Side chain swaps in a minibinder against zymogen granule membrane protein 16-like

The target is zymogen granule membrane protein 16-like from Syngnathidae, the seahorse and pipefish family. The modelled site is a largely hydrophobic helix at the N-terminus of the chain shown, together with the loop and strand that follow it, neighbouring strands and the C-terminal tail.

The target sequence, which may be one domain of the protein, is: MSRIVIVTALFLCVFHNALAEKYAFSQPVGPGGGDSFSLSGDGAITAVRVWEQYNSVITGFQLRYGPTWSPVIGAETGDAKEMELYKDEGIIQISGKFTGFITSLVFVTKKGRTLQVGQPSGTSFNMYAPSKDTELVLISGQTRGPNRITYFGAHWGIPEYYI

The starting binder, 89 residues forming two helices, is: DKQNKDFQQLEKDDKKQMKKFRKEYKKIAKLLLKLIALEAQQKENPSEKTKKEIEKIEKKLLKMMAKFFKEFVAHPEKFKKRFKEIANQ

Backbone model:
């Protein structure tokens, strides 16, 4: 086996993993309509907080980036549920259901922890990080009125690239 | 809405560049398989024709890998910087 065959094989092994998908956009779910939002920040997401009202719909949410909470998307009406993430713990899956609005959300972390909010009703959806090295970095979508989420989409990436 | 369009464009550009790298990766892998087959052929039935083809492929592989590496190292940093600029607006 020639030196070139060995070198080429090593090259391919090294770059096989490097060519794994590093970015993805999970297309928004829901019927849409209303005002657009794009929630982002500096560094990794370190916490998530979500509001729900009377076993009905998701009314609002926010993300903490590093030490700083984002503005609230939607409204702070109803009950809040929160999950703080450990160091090097990212969100790798968002699931839930929608009708005319998002009715429930489940956030799943790389460490297998979950935050479940809302009462499931309607069409199910699942959004995943594209590879083991990626995690949630941004949420975009639309809201109608003060406290209804009509579109919900996720952007996955590598937080270290945002510094 | 501009911020959403900027992120969509960044994802589109990144996907396009990654497709190009994956295509070049496949070309290098296919050429490696051809080289392995030719080396086996030369070992069993030596010929000057096969020897020349092996040398041609080896030179091509070295050039392709060097170009791939140079372009790959340059592109991840460019996309990271652009993404950070959009995220910080």
């Amino acid at each position: 086996m020639s030196r070139i065959v060995i070198v080429t094989a090593l090259f391919l092994c090294v770059f096989h993993n490097a060519l794994a998908e590093k970015y993805a956009f999970s297309q928004p779910v829901g019927p849409g309509g209303g005002d657009s939002f794009s929630l982002s920040g500096d560094g990794a997401i370190t916490a998530v907080r979500v509001w729900e009202q009377y076993n009905s719909v998701i009314t609002g949410f926010q993300l903490r980036y590093g030490p700083t909470w984002s503005p609230v998307i939607g409204a702070e009406t109803g009950d809040a549920k929160e999950m703080e993430l450990y160091k090097d713990e990212g969100i790798i899956q968002i699931s839930g259901k929608f009708t005319g609005f998002i009715t429930s959300l489940v956030f799943v972390t790389k460490k297998g922890r979950t935050l479940q909010v809302g009462q499931p009703s309607g069409t199910s959806f699942n959004m995943y990080a594209p590879s083991k090295d990626t995690e949630l970095v941004l949420i975009s979508g639309q809201t109608r009125g003060p406290n209804r989420i009509t579109y919900f989409g996720a952007h996955w990436g590598i937080p270290e690239y945002y510094i | 809405d501009k911020q959403n369009k900027d992120f969509q464009q960044l994802e589109k550009d990144d996907k396009k560049q990654m497709k190009k790298f994956r295509k070049e990766y496949k070309k290098i892998a296919k050429l490696l398989l051809k080289l392995i087959a030719l080396e086996a052929q030369q070992k069993e039935n030596p010929s000057e024709k096969t020897k020349k083809e092996i040398e041609k492929i080896e030179k091509k592989l070295l050039k392709m890998m060097a170009k791939f590496f140079k372009e790959f190292v340059a592109h991840p940093e460019k996309f990271k910087k652009r993404f950070k600029e959009i995220a910080n607006q």

Every statement about binding here rests on computed structures and outcomes, not on experiments.

In the starting model, binder residues Y25, I28, A29, L32, L35 and I36 line the target helix from helix 1, and L62, M65, F68, F69 and F72 join them from helix 2. Binder E39 and R22 make hydrogen bonds near opposite ends of that target helix. Further along, binder E11 rests on target F25, and the end of helix 2 meets the target's tail. Each trial is built on the best design so far, which I call the baseline, and all swaps are in the binder.

Trial 1 is A87→K. Relative to the baseline, it is predicted to disfavor complex formation. A87 sits near the end of helix 2 and has no stable contact with the target, so the contacts do not explain the loss. The lysine variant cannot be placed reliably on the target, which leaves its new contacts unknown.

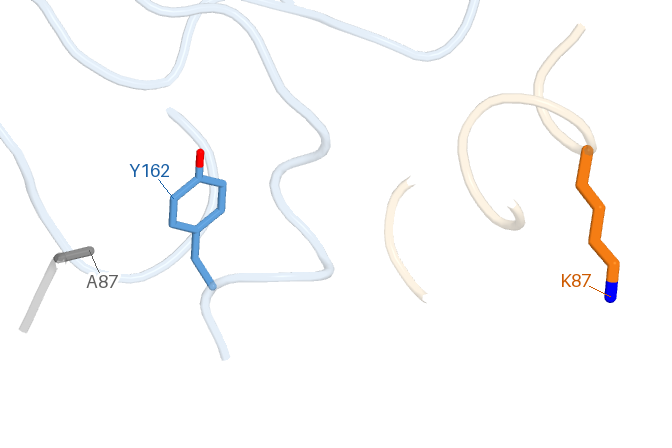
A87→K overlaid on the baseline pose near target Y162, with the old side chain in gray, the new one in orange and the target in blue. These views use one predicted model apiece and draw its polar contacts as dashes; the text counts only contacts that most of the models share.

Trial 2 is Y25→V/A87→M, and with this pair the modelled association deteriorates. Binder Y25, in helix 1, lies against target L12, F15, H16 and L19, and hydrogen bonds to H16 and the backbone of L12. The variant gives no trustworthy pose, but valine has neither the reach of the ring nor its hydroxyl. That is a plausible cause, although the methionine at position 87 may contribute.

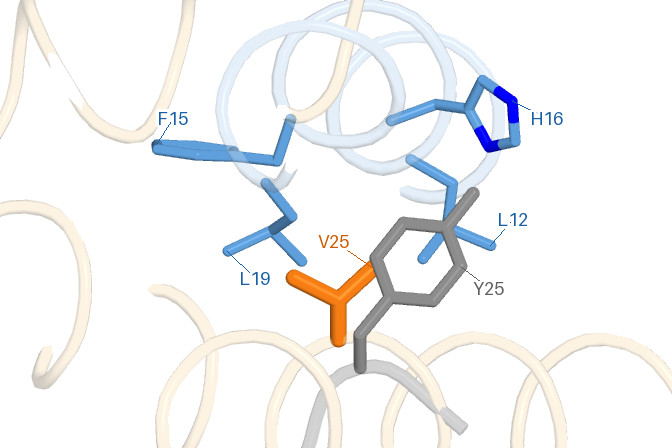
Y25→V overlaid on the baseline pose, with target L12, F15, H16 and L19.

Trial 3 introduces R22→F, and the design becomes a weaker binder in the prediction. The helix 1 arginine leans on target L19 and hydrogen bonds to its backbone. Phenylalanine could in principle cover a leucine, but its side chain cannot donate that bond. With no dependable model of the new complex, my inference is that the polar contact matters here.

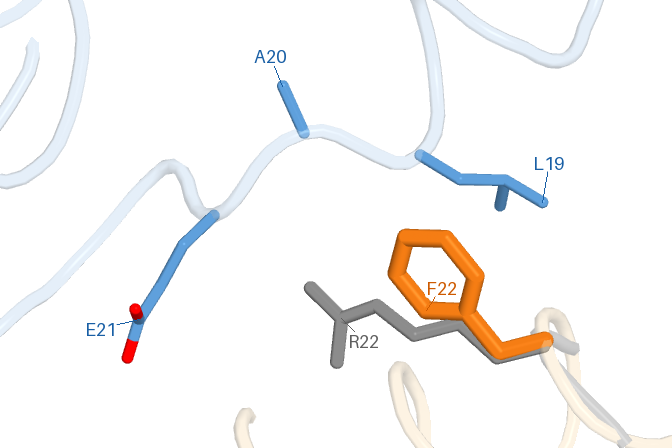
R22→F overlaid on the baseline pose, with target L19, A20 and E21.

Trial 4, Q3→S/M65→E, is computed to disfavor complex formation strongly. Binder Q3 only grazes target S38, whereas M65 in helix 2 sits against target T8 and F11. Glutamate would bring a charge onto this mostly nonpolar surface, where shedding its water is costly. That makes it the likelier culprit, but the swaps are not separated and the variant's placement is uncertain.

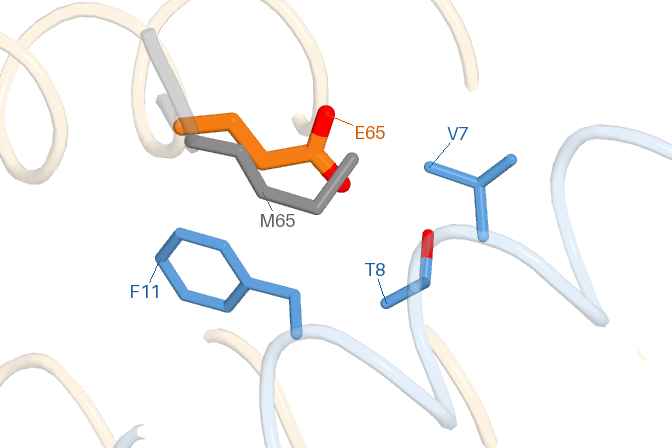
M65→E overlaid on the baseline pose, with target V7, T8 and F11.

In trial 5, with L32→D/F83→W, the predicted association gets worse. Binder L32 covers target V5, T8 and A9 on the helix, and binder F83 touches Y162 in the target's tail. No clear pose emerges for the variant. A short, charged aspartate looks ill suited to the first patch, and tryptophan may be too bulky for the second, so either could be responsible.

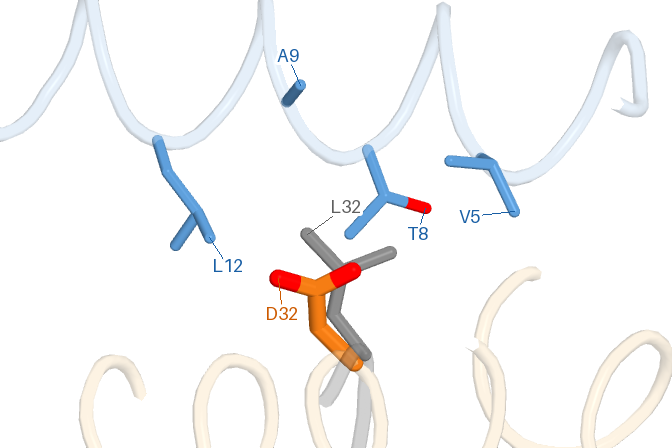
L32→D overlaid on the baseline pose, with target V5, T8, A9 and L12.

Trial 6 brings in E39→Q/K80→L, and the binder is expected to bind more weakly. In the baseline, E39 hydrogen bonds to target S2 and K80 lies against target Y161. Glutamine can still accept a hydrogen bond, though usually less strongly than a carboxylate, while leucine is shorter than lysine and uncharged. Without a reliable new pose, I cannot divide the effect between them.

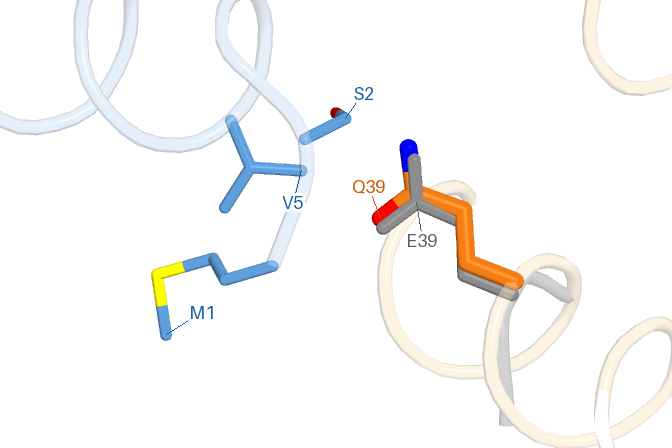
E39→Q overlaid on the baseline pose, with target M1, S2 and V5.

Trial 7 is E11→I, which is predicted to disfavor the complex relative to the baseline. This helix 1 glutamate rests on target F25, and the isoleucine variant has no well-defined placement. An aromatic neighbour does not automatically call for a greasier side chain. The site may prefer a long, flexible one with a polar tip to one that branches near the backbone.

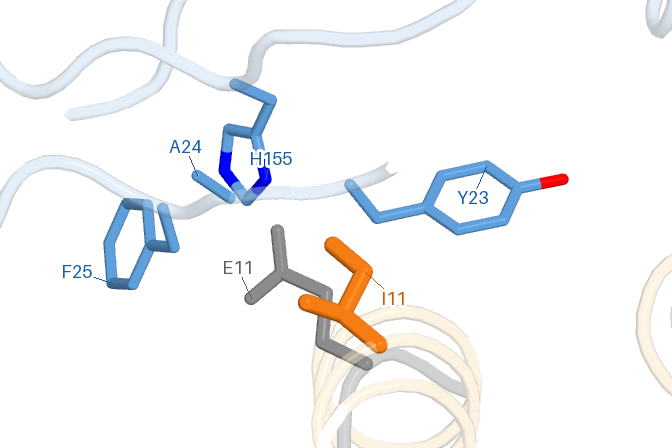
E11→I overlaid on the baseline pose, with target Y23, A24, F25 and H155.

Trial 8 combines Q3→S/L32→H, and the computed association deteriorates. Binder Q3 has only its glancing contact with target S38 to lose, while L32 is seated on target V5, T8 and A9. The new contacts are unresolved. Histidine and aspartate are both more polar than leucine, so the two results at position 32 fit a need for an aliphatic side chain, though neither swap is tested alone.

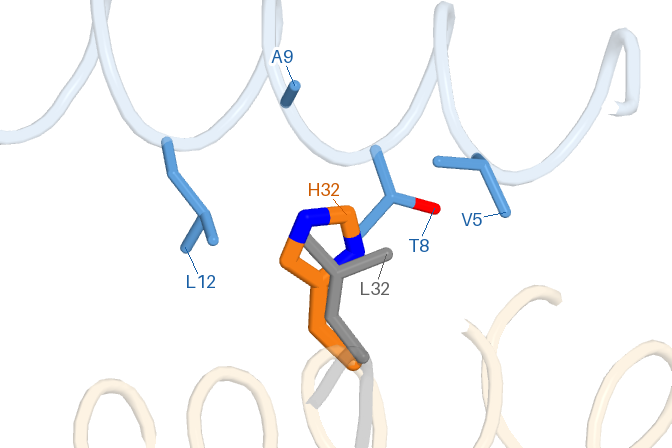
L32→H overlaid on the baseline pose, with target V5, T8, A9 and L12.

In trial 9, once I28→W is introduced, the design is modelled as a weaker binder. The helix 1 isoleucine fits against target F11 and L12. Tryptophan is also hydrophobic but much larger, and the variant finds no convincing pose. I suspect that the helices sit too close here to accommodate an indole ring.

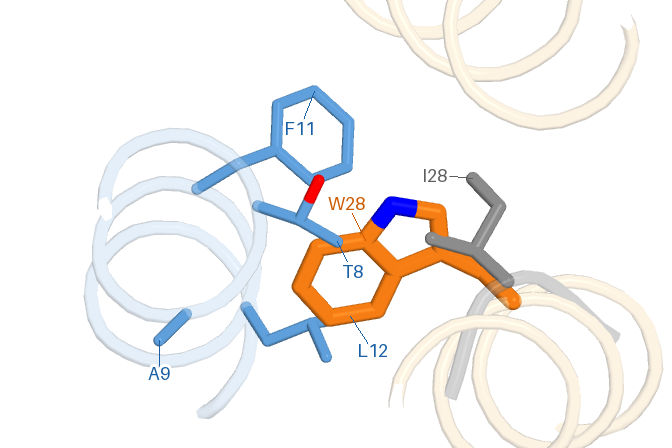
I28→W overlaid on the baseline pose, with target T8, A9, F11 and L12.

Trial 10 is Y25→V/L62→I, predicted to make complex formation less favorable. Valine again removes the ring and hydroxyl that engage the target from L12 to L19. In helix 2, L62 touches target I4, and isoleucine keeps its size while moving the branch point. The variant cannot be positioned with confidence, but a second loss involving Y25→V adds to the suspicion that the tyrosine matters.

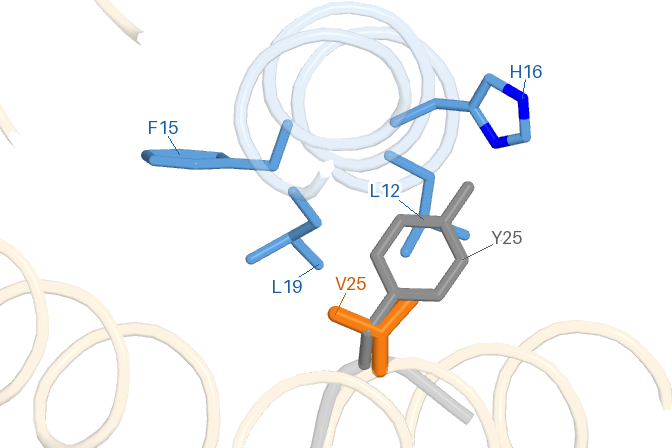
Y25→V overlaid on the baseline pose beside target L12, F15, H16 and L19.

Trial 11 is E39→D alone, and the association worsens in the model. Aspartate keeps the charge but is a methylene shorter, so it may fail to reach target S2, although there is no firm pose to confirm that. Together with the glutamine variant, this suggests that the position suits a carboxylate held at glutamate's length.

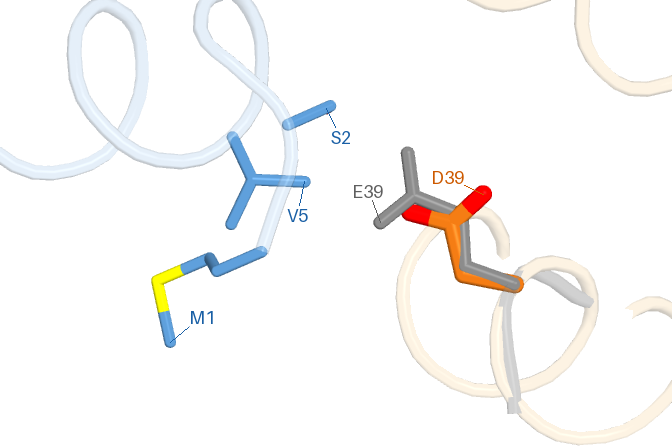
E39→D overlaid on the baseline pose, with target M1, S2 and V5.

Trial 12 introduces E39→L/M65→V, giving a much weaker predicted binder. Leucine's side chain cannot hydrogen bond to target S2. Valine is less at home in a helix than methionine and probably too short to span target T8 and F11. The new arrangement is undetermined, but both trials that replace M65 show large losses, which hints that it needs length as well as hydrophobicity. Both also carry a second swap.

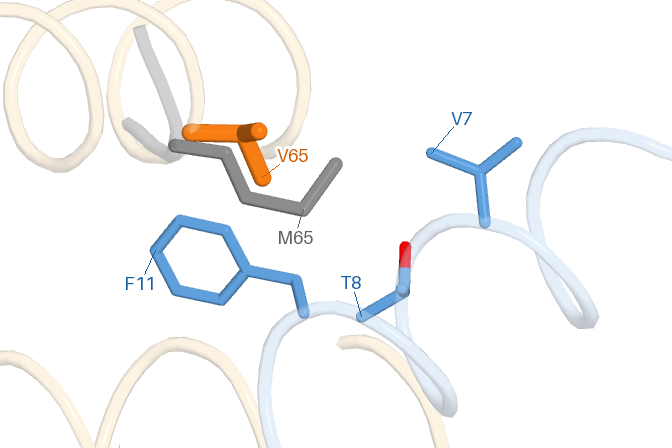
M65→V overlaid on the baseline pose, with target V7, T8 and F11.

Trial 13 is N4→M/E58→A. Relative to the baseline, still the starting design, it is predicted to favor complex formation strongly. Binder N4, at the start of helix 1, has no lasting target contact, whereas methionine there settles on target F25 and P28. In helix 2, alanine touches target I4 just as the glutamate does. Elsewhere, binder D1 gains a hydrogen bond to target S36, and binder E11 gains contact with target A24 and a hydrogen bond to the backbone of F25.

Methionine may anchor the end of helix 1 on a nonpolar patch, while alanine may help by removing a charge beside the target's isoleucine. Neither can take the credit alone, and both are carried into the new baseline.

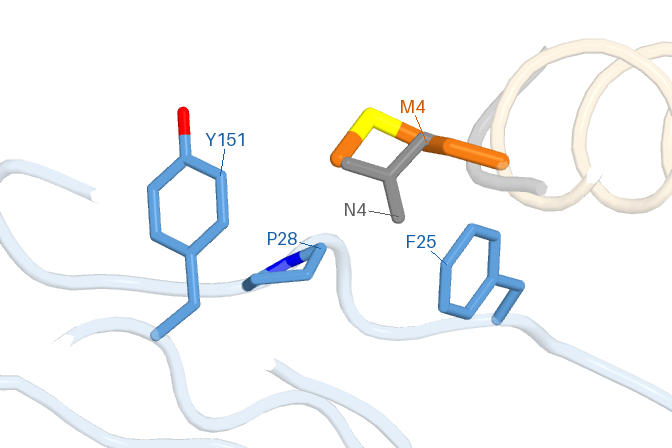
N4→M with the previous binder overlaid on the new pose, showing target F25, P28 and Y151.

In trial 14, with Y25→L/L35→G, the modelled association deteriorates sharply, and no credible pose remains. Leucine, like valine, cannot reproduce the tyrosine's hydrogen bonds to target H16 and the L12 backbone. Glycine removes the side chain that covers target V5 and tends to loosen a helix. Both swaps could plausibly undermine helix 1's hold on the target.

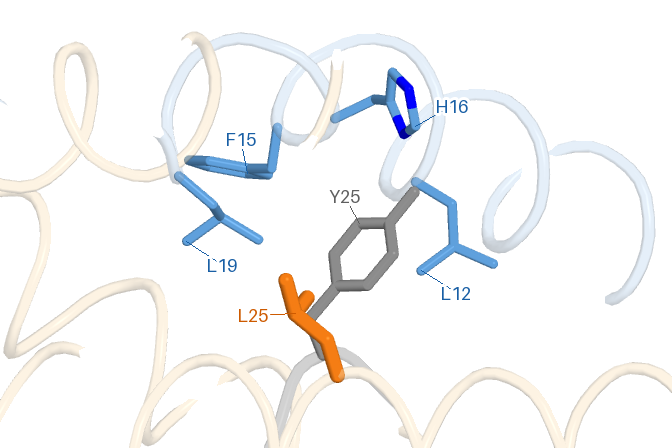
Y25→L overlaid on the baseline pose, with target L12, F15, H16 and L19.

Trial 15 introduces D14→P/R22→E, and the binder is expected to become far weaker. In this baseline D14 only brushes target Y23, but a proline inside helix 1 is likely to kink it. Glutamate at position 22 reverses the charge and, like phenylalanine, cannot donate a side chain hydrogen bond to the target's L19 backbone. The variant has no settled placement, so either explanation remains possible.

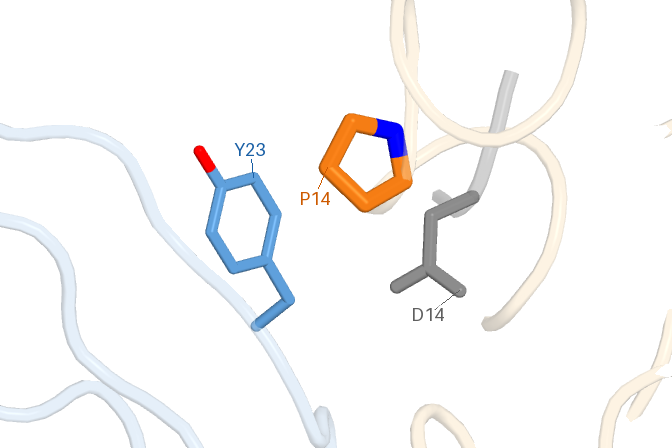
D14→P overlaid on the baseline pose, with target Y23.

Trial 16 is K27→A, which is computed to favor complex formation and is kept. Neither lysine nor alanine at this helix 1 position makes a persistent target contact. The changes appear at the target's tail, where binder F83 trades Y162 for I163, binder K80 leaves Y161, and binder K84 leaves Y162. These shifts do not clearly explain the gain. Alanine's strong helical preference might steady the binder, but that is a guess.

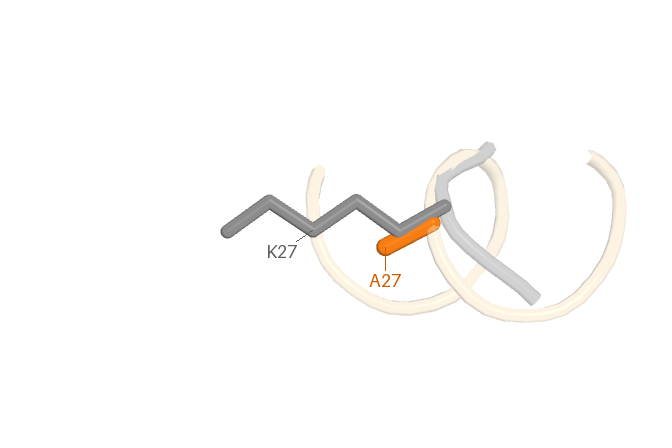
K27→A, with no target residue close enough to be drawn.

The best design overall carries N4→M/K27→A/E58→A and is predicted to bind far better than the start, with a confidently modelled interface. Its sequence is: DKQMKDFQQLEKDDKKQMKKFRKEYKAIAKLLLKLIALEAQQKENPSEKTKKEIEKIAKKLLKMMAKFFKEFVAHPEKFKKRFKEIANQ

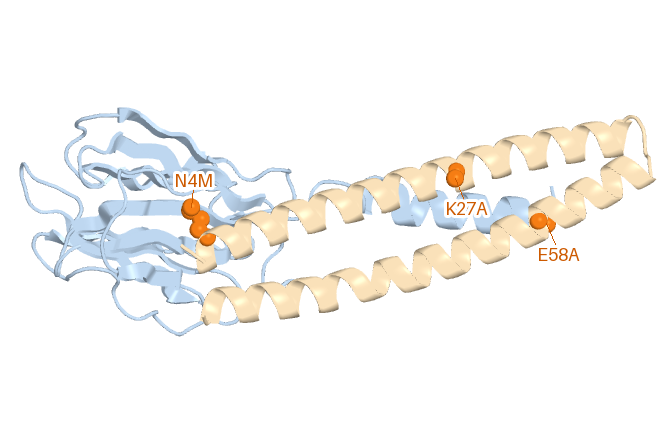
The whole final complex, with the target in pale blue, the binder in pale orange and the side chains that differ from the start as orange spheres.

For this target, the predictions favor a closely fitted hydrophobic surface along its N-terminal helix. On the binder, that means aliphatic side chains at I28 and L32, a long nonpolar one at M65, and a ring that can also hydrogen bond at Y25. Of these, only I28 is tested alone. Binder F68, F69 and F72 complete the surface around target F15, though no trial varies them. At the ends of the target helix, the models prefer a long donor, R22, for the target's L19 backbone, and a full-length carboxylate, E39, for target S2.

Beyond the helix, they favor keeping binder E11 against target F25, combining methionine at position 4 with alanine at 58, and using alanine at the noncontacting position 27. They argue against charged or polar residues on the hydrophobic face, extra bulk at 28, shortened side chains at the main contacts and lysine at 87, and probably against proline or glycine within helix 1.